# An antibody Fv against a Sphingomonas DUF2958 protein

This site on a DUF2958 domain-containing protein from Sphingomonas posed a problem of mixed chemistry. Acidic loops lay among partly hydrophobic strands and a helix bearing an arginine, so a binder had to cover nonpolar surface without stranding charges away from water.

Target sequence: MEIWFTQAERMRLLEAGAKALDDESIIPIARLFQPDGPGVWLVGELDPGNTGIAYGLADIGVGVPELGSFDLAELAMLRGALNLSVERDLAFVPRATLAELGRWATAAGRIVR

Starting Fv: VH: EVQLQESGPSLVKPSQTLSLTCSVTGDLQIVNNPSWIRKFPGNKLEYMGYIYDEDITYYHPSLKSRISITRDTSKNQHYLQLSSVTTEDTATYYCANKRLYYWGEGTLVTVSA VL: DIVLTQSPATLSVTPGDSVSLSCRASQSVLIFLHWYQQKSHESPRLLIKYTSTLMSGIPSRFSGSGSGTDFTLSINSVETEDFGMYFCQQDRRKPYTFGGGTKLEIK

The two are predicted to dock like this:
């Protein structure tokens, strides 16, 4: 159960997941973040066979952003220092592929806007 | 449709550098930056690493001092070099896409005096 | 490193039997556990991703279950084409690791 995506976005994420393209060919559709913690997740795909699994770029605030899969149910239960839930960044405008964003994030030690 | 093919010498002497090439043909949106995996005698598999940018690589920690993965994007080729090999590096070497959905045929490399 | 321990090492069966193959992880991998089949002289083939998601083209007699540290691959009514090696693999934590494999062979 995810509350972050519109129906149209969910369909696009599932279509991308069905293609499972290389990181150089995936543009993320959504940015999730902890309002009271360091976590940021850029979401490029949902797995059509297990829609609770996303693929993208994850940064949990330890200086090592990573490309890969992550569990949306785990994110839904995550709470930061003020006991706040992970939120959708409604101002996010996708600018680059996951691979480009991953390169920039690695250089910066964090996902860059 | 995508194809991955490993190539290189089948016999390497101890202390030399093992050098292999992964050639990718077909739909590069599916596979652009393959990973390397090896299978030892006795059926042990080891994920070796990948590159997706000249400055951004992942290497298995036990191999980090001896391994180099590079690429030539104009030829759609990725290169594995493993220095200072011993008989314990005898294995079948595979390249595969990052998510391990598509695998090459594998090439056996024997390290023998 | 997360160690994946597969058991049994060898499983001898007659076609038509139903079997279960075990994979245990030294630390939780959540659902990030995948199953591969490798027949003689072939490359590994992904059967099941994310514990239980059957890949396209894989027969429905294969199924996967479990979570965290304890995972099972089940084959209902083994067919002659199913004999070979089976590996589990985790990608929750680097380094990504494989189990030692289970050989499924004809009795």
């Amino acid at each position: 159960m995810e509350i972050w995506f519109t129906q149209a976005e969910r369909m696009r994420l599932l279509e991308a997941g069905a293609k499972a393209l290389d990181d150089e060919s995936i543009i993320p559709i959504a940015r999730l973040f902890q309002p009271d913690g360091p976590g940021v997740w850029l979401v490029g795909e949902l797995d059509p066979g297990n829609t609770g699994i996303a693929y993208g770029l994850a940064d949990i605030g330890v200086g090592v952003p990573e490309l890969g899969s992550f569990d949306l149910a785990e994110l839904a239960m995550l709470r930061g220092a003020l006991n706040l839930s992970v939120e959708r960044d409604l101002a996010f405008v996708p600018r680059a592929t996951l691979a480009e964003l991953g390169r920039w994030a690695t250089a910066a030690g964090r996902i860059v806007r | 449709e995508v194809q991955l093919q490993e190539s290189g010498p089948s016999l390497v002497k101890p202390s030399q550098t093992l050098s292999l090439t992964c050639s990718v043909t077909g739909d590069l949106q599916i596979v652009n930056n393959p990973s390397w995996i090896r299978k030892f005698p006795g059926n042990k598999l080891e994920y070796m690493g990948y590159i997706y940018d000249e400055d951004i690589t992942y290497y298995h920690p036990s191999l980090k001092s001896r391994i180099s993965i590079t690429r030539d994007t104009s030829k759609n080729q990725h290169y594995l070099q493993l220095s200072s090999v011993t008989t314990e590096d005898t294995a079948t070497y595979y390249c595969a896409n990052k998510r391990l959905y598509y695998w090459g045929e594998g090439t056996l490399v024997t390290v023998s005096a | 490193d997360i160690v994946l321990t597969q058991s049994p090492a060898t499983l001898s069966v007659t076609p038509g039997d139903s079997v279960s193959l075990s994979c245990r992880a030294s630390q939780s991998v959540l659902i990030f556990l995948h199953w591969y089949q490798q027949k003689s002289h072939e490359s590994p083939r992904l059967l099941i991703k994310y514990t239980s998601t059957l890949m396209s083209g894989i027969p429905s007699r294969f199924s996967g279950s479990g979570s965290g540290t304890d995972f099972t691959l089940s084959i209902n009514s083994v067919e002659t084409e199913d004999f070979g090696m089976y590996f589990c693999q985790q990608d929750r934590r680097k380094p990504y690791t494989f189990g030692g494999g289970t050989k499924l062979e004809i009795k």

All structures and outcomes here were computed rather than measured, with binding changes reflecting a model's assessment of each variant's interface. H: and L: mark the binder's heavy and light chains, numbered sequentially along each; residues without a prefix belong to the target.

## Trial 1: H:Y52E and L:T53V

In CDR-H2, H:Y52 lay against L67 and the helix residues A99, G102 and R103. In CDR-L2, L:T53 touched G49 and hydrogen-bonded to its backbone. Replacing them with glutamate and valine ranked far lower than the starting design, and no reliable pose emerged. A carboxylate probably suited the tyrosine's largely nonpolar patch poorly, but the lost threonine hydroxyl could also have mattered.

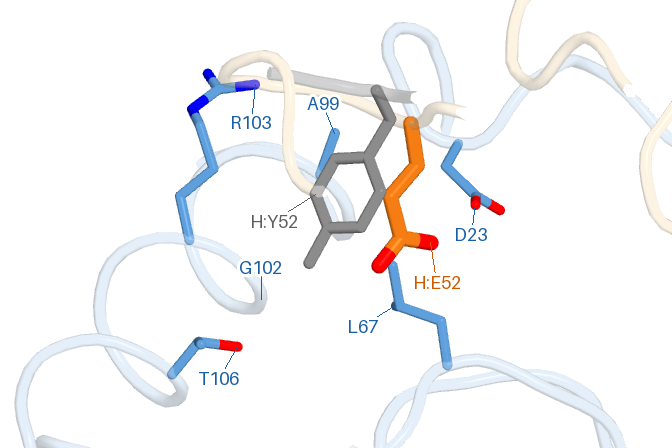
H:Y52E is overlaid on the earlier pose near L67, A99, G102 and R103, with the old side chain gray, the new one orange and target residues blue. Here and below, any dashes link polar atoms that lie close in one sampled model; the text follows the consensus of the predictions, so the two can differ.

## Trial 2: H:R99M and L:F32L

H:R99 in CDR-H3 formed a salt bridge with E45, hydrogen-bonded to the L21 backbone and rested on A20 and Y55. L:F32 in CDR-L1 covered I53, S69, F70 and D71. The replacements were predicted to impair binding severely, leaving the docking uncertain. Methionine cannot reproduce arginine's polar bonds, and leucine offers less flat surface than phenylalanine; either may have been responsible.

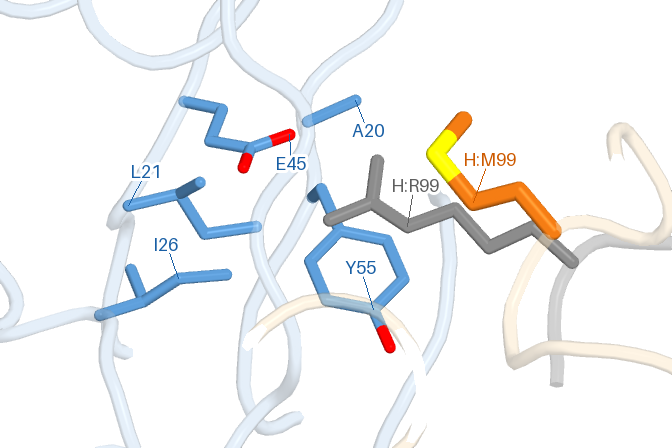
H:R99M is overlaid on the earlier pose beside A20, L21, E45 and Y55.

## Trial 3: H:D53S

H:D53 in CDR-H2 leaned on R103 and formed a salt bridge with it. Serine ranked higher and was carried forward. It kept the contact without the charge pairing, while H:Y101 gained a contact with A20. On so acidic a site, shedding a negative charge may have been worth more than the salt bridge.

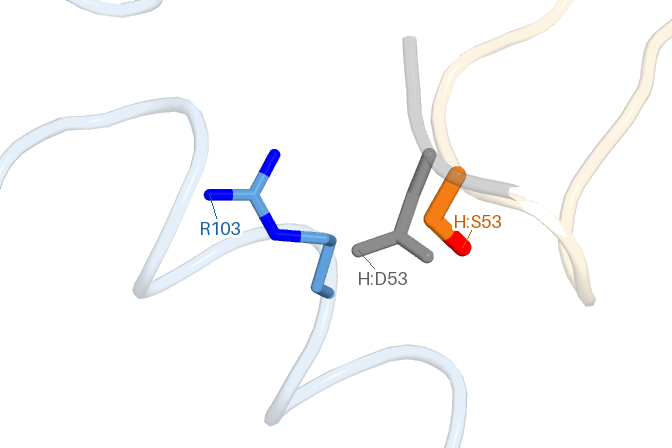
H:D53S is shown beside R103.

## Trial 4: H:Y52D and H:R99W

H:Y52 now touched L67, A99 and G102, and H:R99 still held E45 and the L21 backbone. With aspartate and tryptophan in their places, the design ranked far below the best design so far. No dependable pose was found. Plausibly, aspartate was too short and polar for its patch, or tryptophan left E45 without a partner.

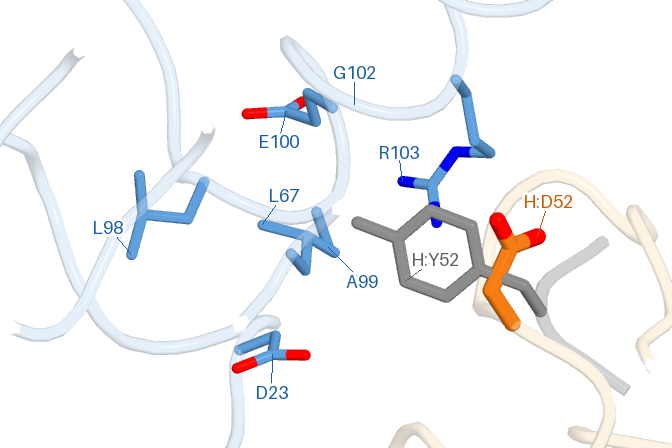
H:Y52D is overlaid on the earlier pose near L67, A99, G102 and R103.

## Trial 5: H:Q29R and H:N32R

Both CDR-H1 residues hydrogen-bonded to D22 through their backbones; H:Q29 also touched S25, and H:N32 rested on D22. The two arginines were predicted to boost binding and were kept. The backbone bonds survived, H:R29 met L21, and H:R32 reached E24 to form a salt bridge. Positive charge likely complemented this acidic loop, though neither replacement was tested alone.

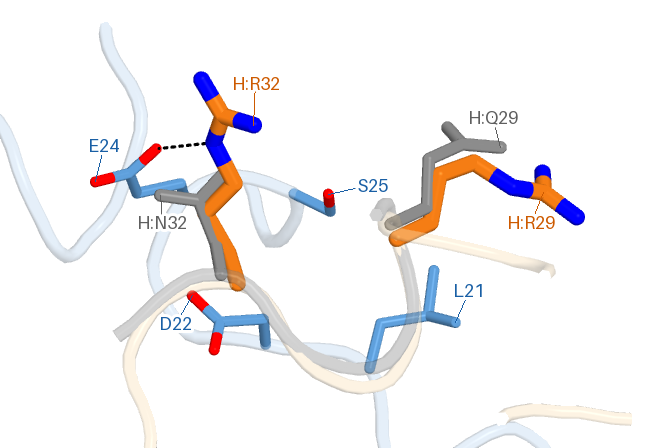
H:Q29R and H:N32R are shown with L21, D22, E24 and S25.

## Trial 6: H:V31N and H:I56Y

H:V31 in CDR-H1 only grazed D22, while H:I56 in CDR-H2 sat against R103 and T106. This pair ranked lower. H:N31 bonded to D22 through its backbone, H:Y56 added a hydrogen bond to the R103 backbone, and H:Y52 gained one to T106, but H:R32 lost its salt bridge with E24. The new bonds may not have repaid the cost of displacing water and shifting the loops.

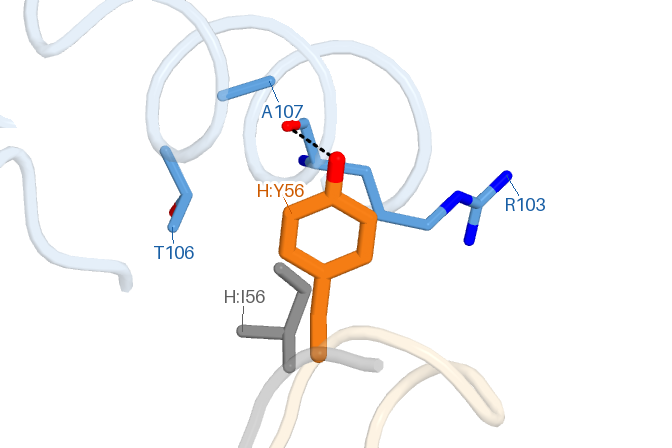
H:I56Y is shown beside R103, T106 and A107.

## Trial 7: L:I31L and L:Y50W

L:I31 in CDR-L1 touched I53. L:Y50 in CDR-L2 lay on D47 and I53 and hydrogen-bonded to S69. Leucine and tryptophan left predicted binding about the same and were not adopted. Leucine still met I53, and tryptophan covered D47, I53 and S69 without the hydrogen bond. L:F32 lost I53, and L:T53 switched its hydrogen bond from G49 to N50. Similar bulk was apparently enough here.

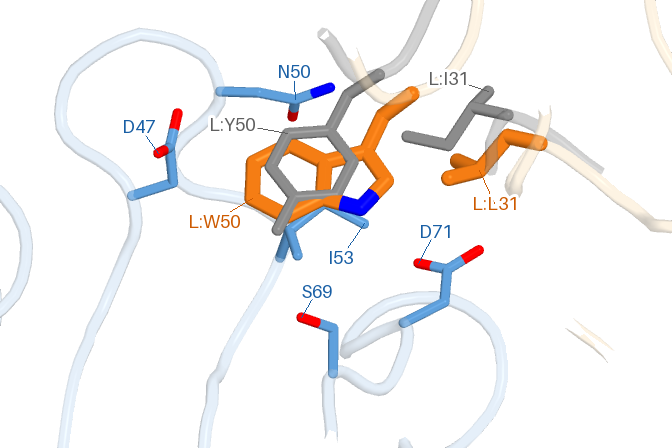
L:Y50W and L:I31L are shown with D47, N50, I53 and S69.

## Trial 8: H:S53G and L:Y50P

H:S53 rested on R103, and L:Y50 spanned D47, I53 and S69. Glycine and proline were predicted to destabilize the complex. The glycine backbone bonded to E24, while proline only brushed D47, N50 and I53. Framework residue L:K49 lost its salt bridge with D47, although H:K98 paired with D23 and L:K94 with E66. Losing the aromatic cover was a likely cost, as was loosening CDR-H2 with glycine.

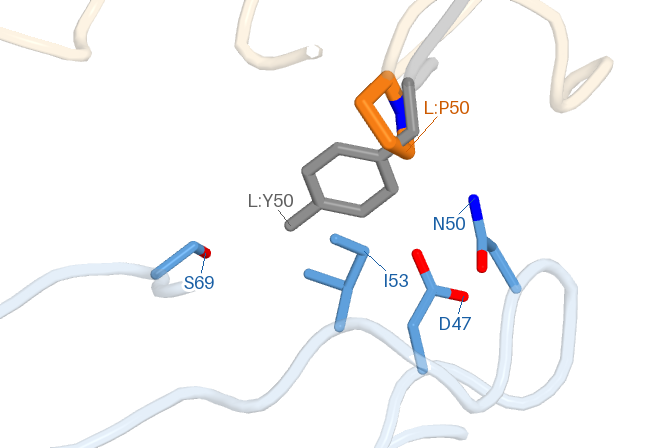
L:Y50P is shown with D47, N50, I53 and S69.

## Trial 9: H:Y52R and H:R99L

Arginine replaced the tyrosine that covered L67, A99 and G102, and leucine replaced the arginine that held E45 and L21. The variant ranked far lower and could not be placed with confidence. H:R52 may have been repelled by R103, and leucine had no way to pair with E45; the two effects could not be separated.

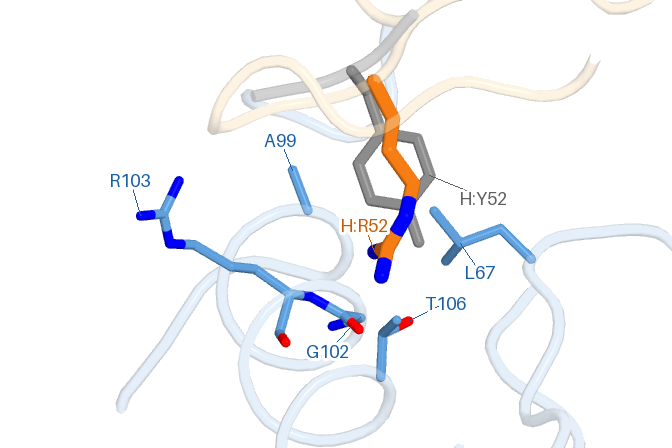
H:Y52R is overlaid on the earlier pose near L67, A99, G102 and R103.

## Trial 10: L:T53F

L:T53 lay against G49 and hydrogen-bonded to its backbone. Phenylalanine was predicted to diminish binding. The ring touched G49 and N50 but could not make that bond, while H:K98 gained a salt bridge with D23. A large hydrophobic group seemed a poor match for this small, polar loop.

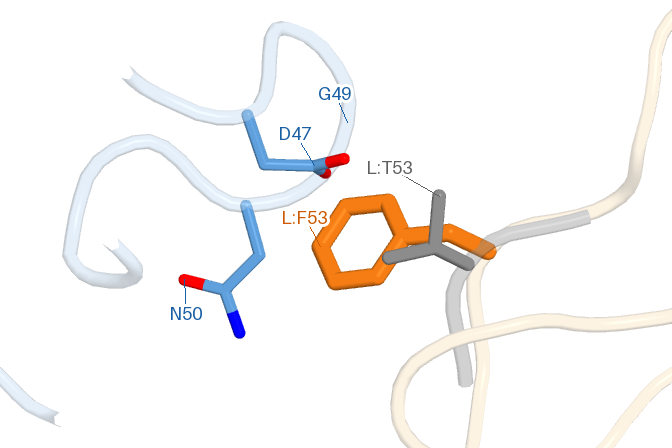
L:T53F is shown beside D47, G49 and N50.

## Trial 11: H:S53R and H:D55S

H:S53 touched R103, which its CDR-H2 neighbor H:D55 scarcely reached. The replacements ranked below the best design so far. H:S55 remained peripheral, while H:R53 left R103 for a salt bridge with E24, and H:R32 lost its own. H:Y52 gained D23 but lost A99, and H:I56 lost T106. The new arginine may have competed for an occupied partner and drawn the loop off the helix.

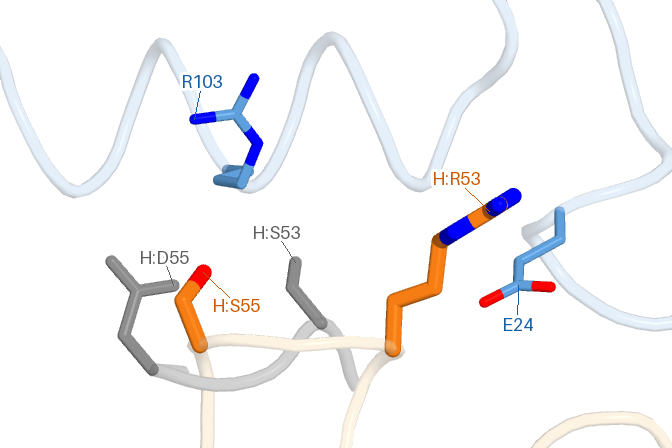
H:S53R and H:D55S are shown with E24 and R103.

## Trial 12: L:T53S

Serine retained the hydroxyl of the threonine that bonded to the G49 backbone but dropped its methyl group. The change was predicted to impair binding. Both the hydrogen bond and the contact with G49 persisted, so the contacts did not explain the result. Threonine's branching may have helped hold the local shape.

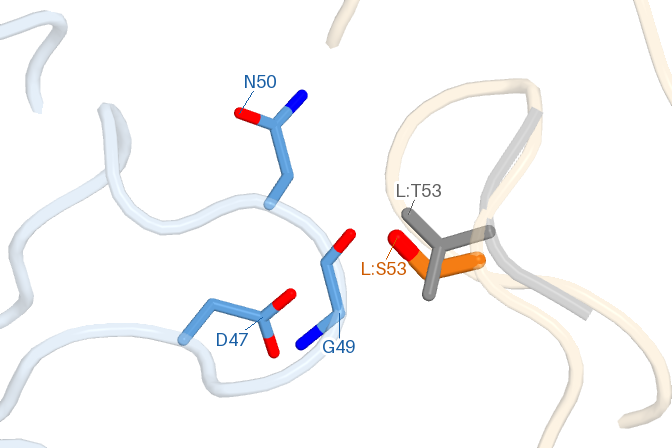
L:T53S is shown beside D47, G49 and N50.

## Trial 13: L:F32Y and L:Y50G

These aromatic residues shared I53 and S69, with L:F32 also covering F70 and D71 and L:Y50 reaching D47. Tyrosine and glycine ranked far lower. L:Y32 hydrogen-bonded to the D71 backbone and kept S69 and F70 but left I53, and L:G50 made no lasting contact. Uncovering I53 from both sides probably hurt, though neither replacement could be blamed alone.

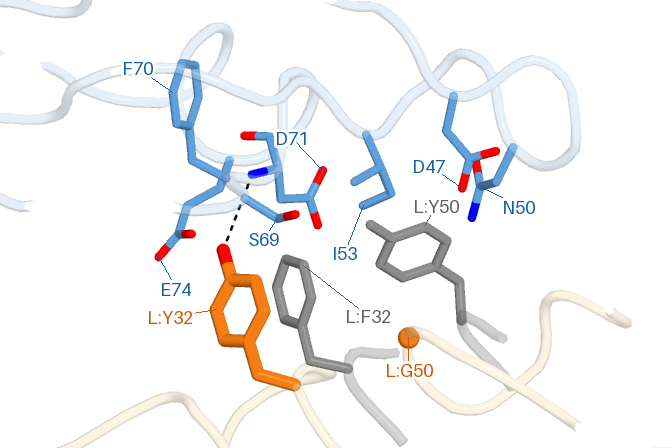
L:F32Y and L:Y50G are shown with D47, I53, S69, F70 and D71.

## Trial 14: H:Y52A and L:F32H

H:Y52 covered L67, A99 and G102, and L:F32 covered I53 and the stretch from S69 to D71. Alanine and histidine were predicted to destabilize the complex greatly. H:A52 merely grazed E24, and L:H32 hardly reached I53 and S69. H:S53 lost R103, H:I56 lost T106, and H:K98 lost its bond to the L67 backbone. The original rings likely helped seat their neighbors too.

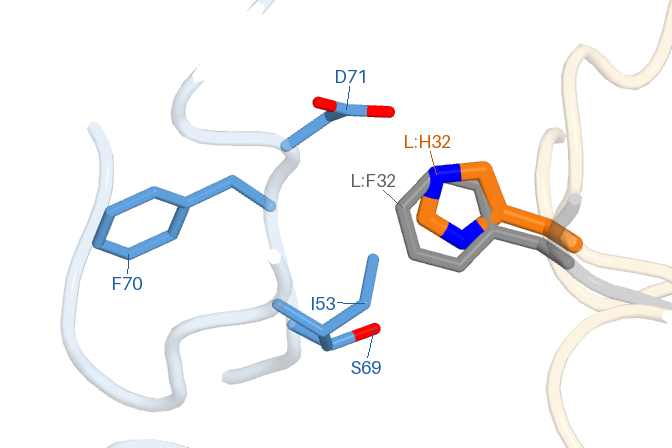
L:F32H is shown with I53, S69, F70 and D71.

## Trial 15: H:K98E and L:T53R

H:K98 in CDR-H3 hydrogen-bonded to the L67 backbone, having paired with D23 in the starting design, and L:T53 bonded to G49. Predicted binding was sharply diminished by the replacements, and no trustworthy pose resulted. Glutamate may have been repelled by D23, or arginine may have crowded the G49 loop.

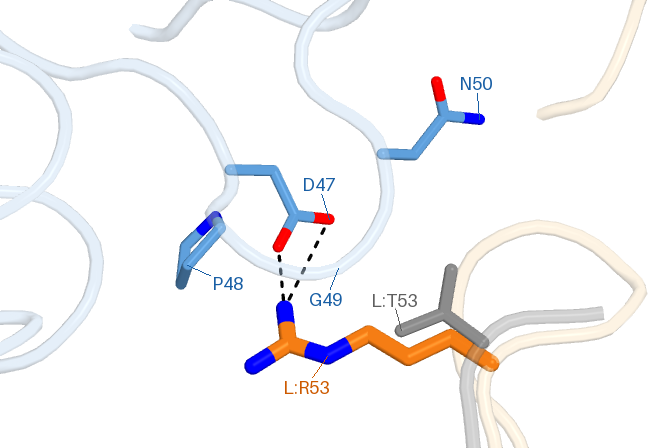
L:T53R is shown with D47, P48, G49 and N50.

## Trial 16: H:I30L and L:L30S

H:I30 in CDR-H1 lightly touched A20, L21 and D22, and L:L30 in CDR-L1 brushed D71 and E74. This pair was predicted to improve binding and was retained. H:L30 stayed marginal, now also grazing K19, while L:S30 hydrogen-bonded to E74. H:Y52 gained contact and a backbone hydrogen bond with R103, although the H:R32 salt bridge to E24 and the L:T53 bond to G49 disappeared. A hydroxyl plausibly suited the acidic edge better than leucine, but its contribution was not isolated.

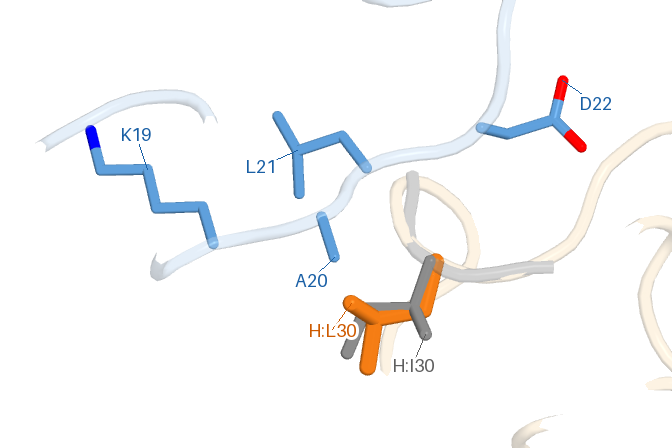
H:I30L is shown with K19, A20, L21 and D22.

## The resulting design

The best design overall carried H:Q29R, H:I30L, H:N32R, H:D53S and L:L30S. It ranked far higher than the start, with a confidently predicted interface.

Final Fv: VH: EVQLQESGPSLVKPSQTLSLTCSVTGDLRLVRNPSWIRKFPGNKLEYMGYIYSEDITYYHPSLKSRISITRDTSKNQHYLQLSSVTTEDTATYYCANKRLYYWGEGTLVTVSA VL: DIVLTQSPATLSVTPGDSVSLSCRASQSVSIFLHWYQQKSHESPRLLIKYTSTLMSGIPSRFSGSGSGTDFTLSINSVETEDFGMYFCQQDRRKPYTFGGGTKLEIK

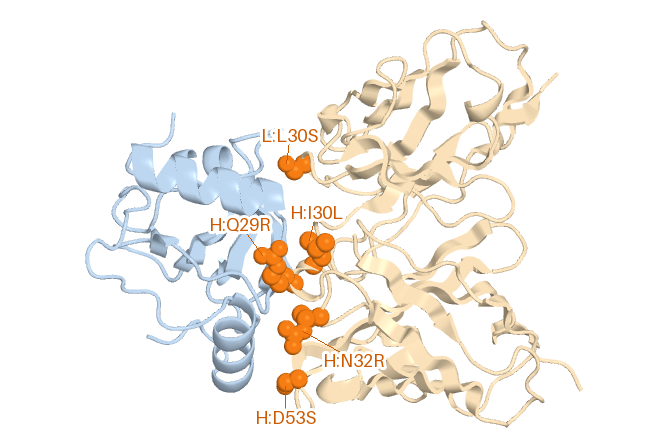
The whole final complex is shown with the target pale blue, the binder pale orange and the side chains that differ from the start as orange spheres.

## What this target wants from a binder

The predictions favored aromatic cover for the nonpolar patches: H:Y52 over L67 and the helix, and L:F32 and L:Y50 over I53 and S69, with tryptophan tolerated at L:50 alongside L:I31L. They also favored basic partners for the acids: H:R99 for E45, H:K98 for D23, L:K49 for D47 and L:R92 for E74. Every variant lacking H:Y52, H:R99 or L:F32 ranked far lower, although each carried a second replacement, and the L:K49 and L:R92 positions were never varied.

Around this core, the model preferred arginines at H:29 and H:32, with their backbones bonded to D22, and small hydroxyl-bearing residues elsewhere: serine at H:53, threonine at L:53 and, as part of a pair, serine at L:30. The predictions argued against shrinking the aromatic residues, adding acids, or placing bulk against the G49 loop. They also cautioned against chasing individual polar bonds, since several variants gained one and ranked lower, while H:D53S gave up a salt bridge and ranked higher.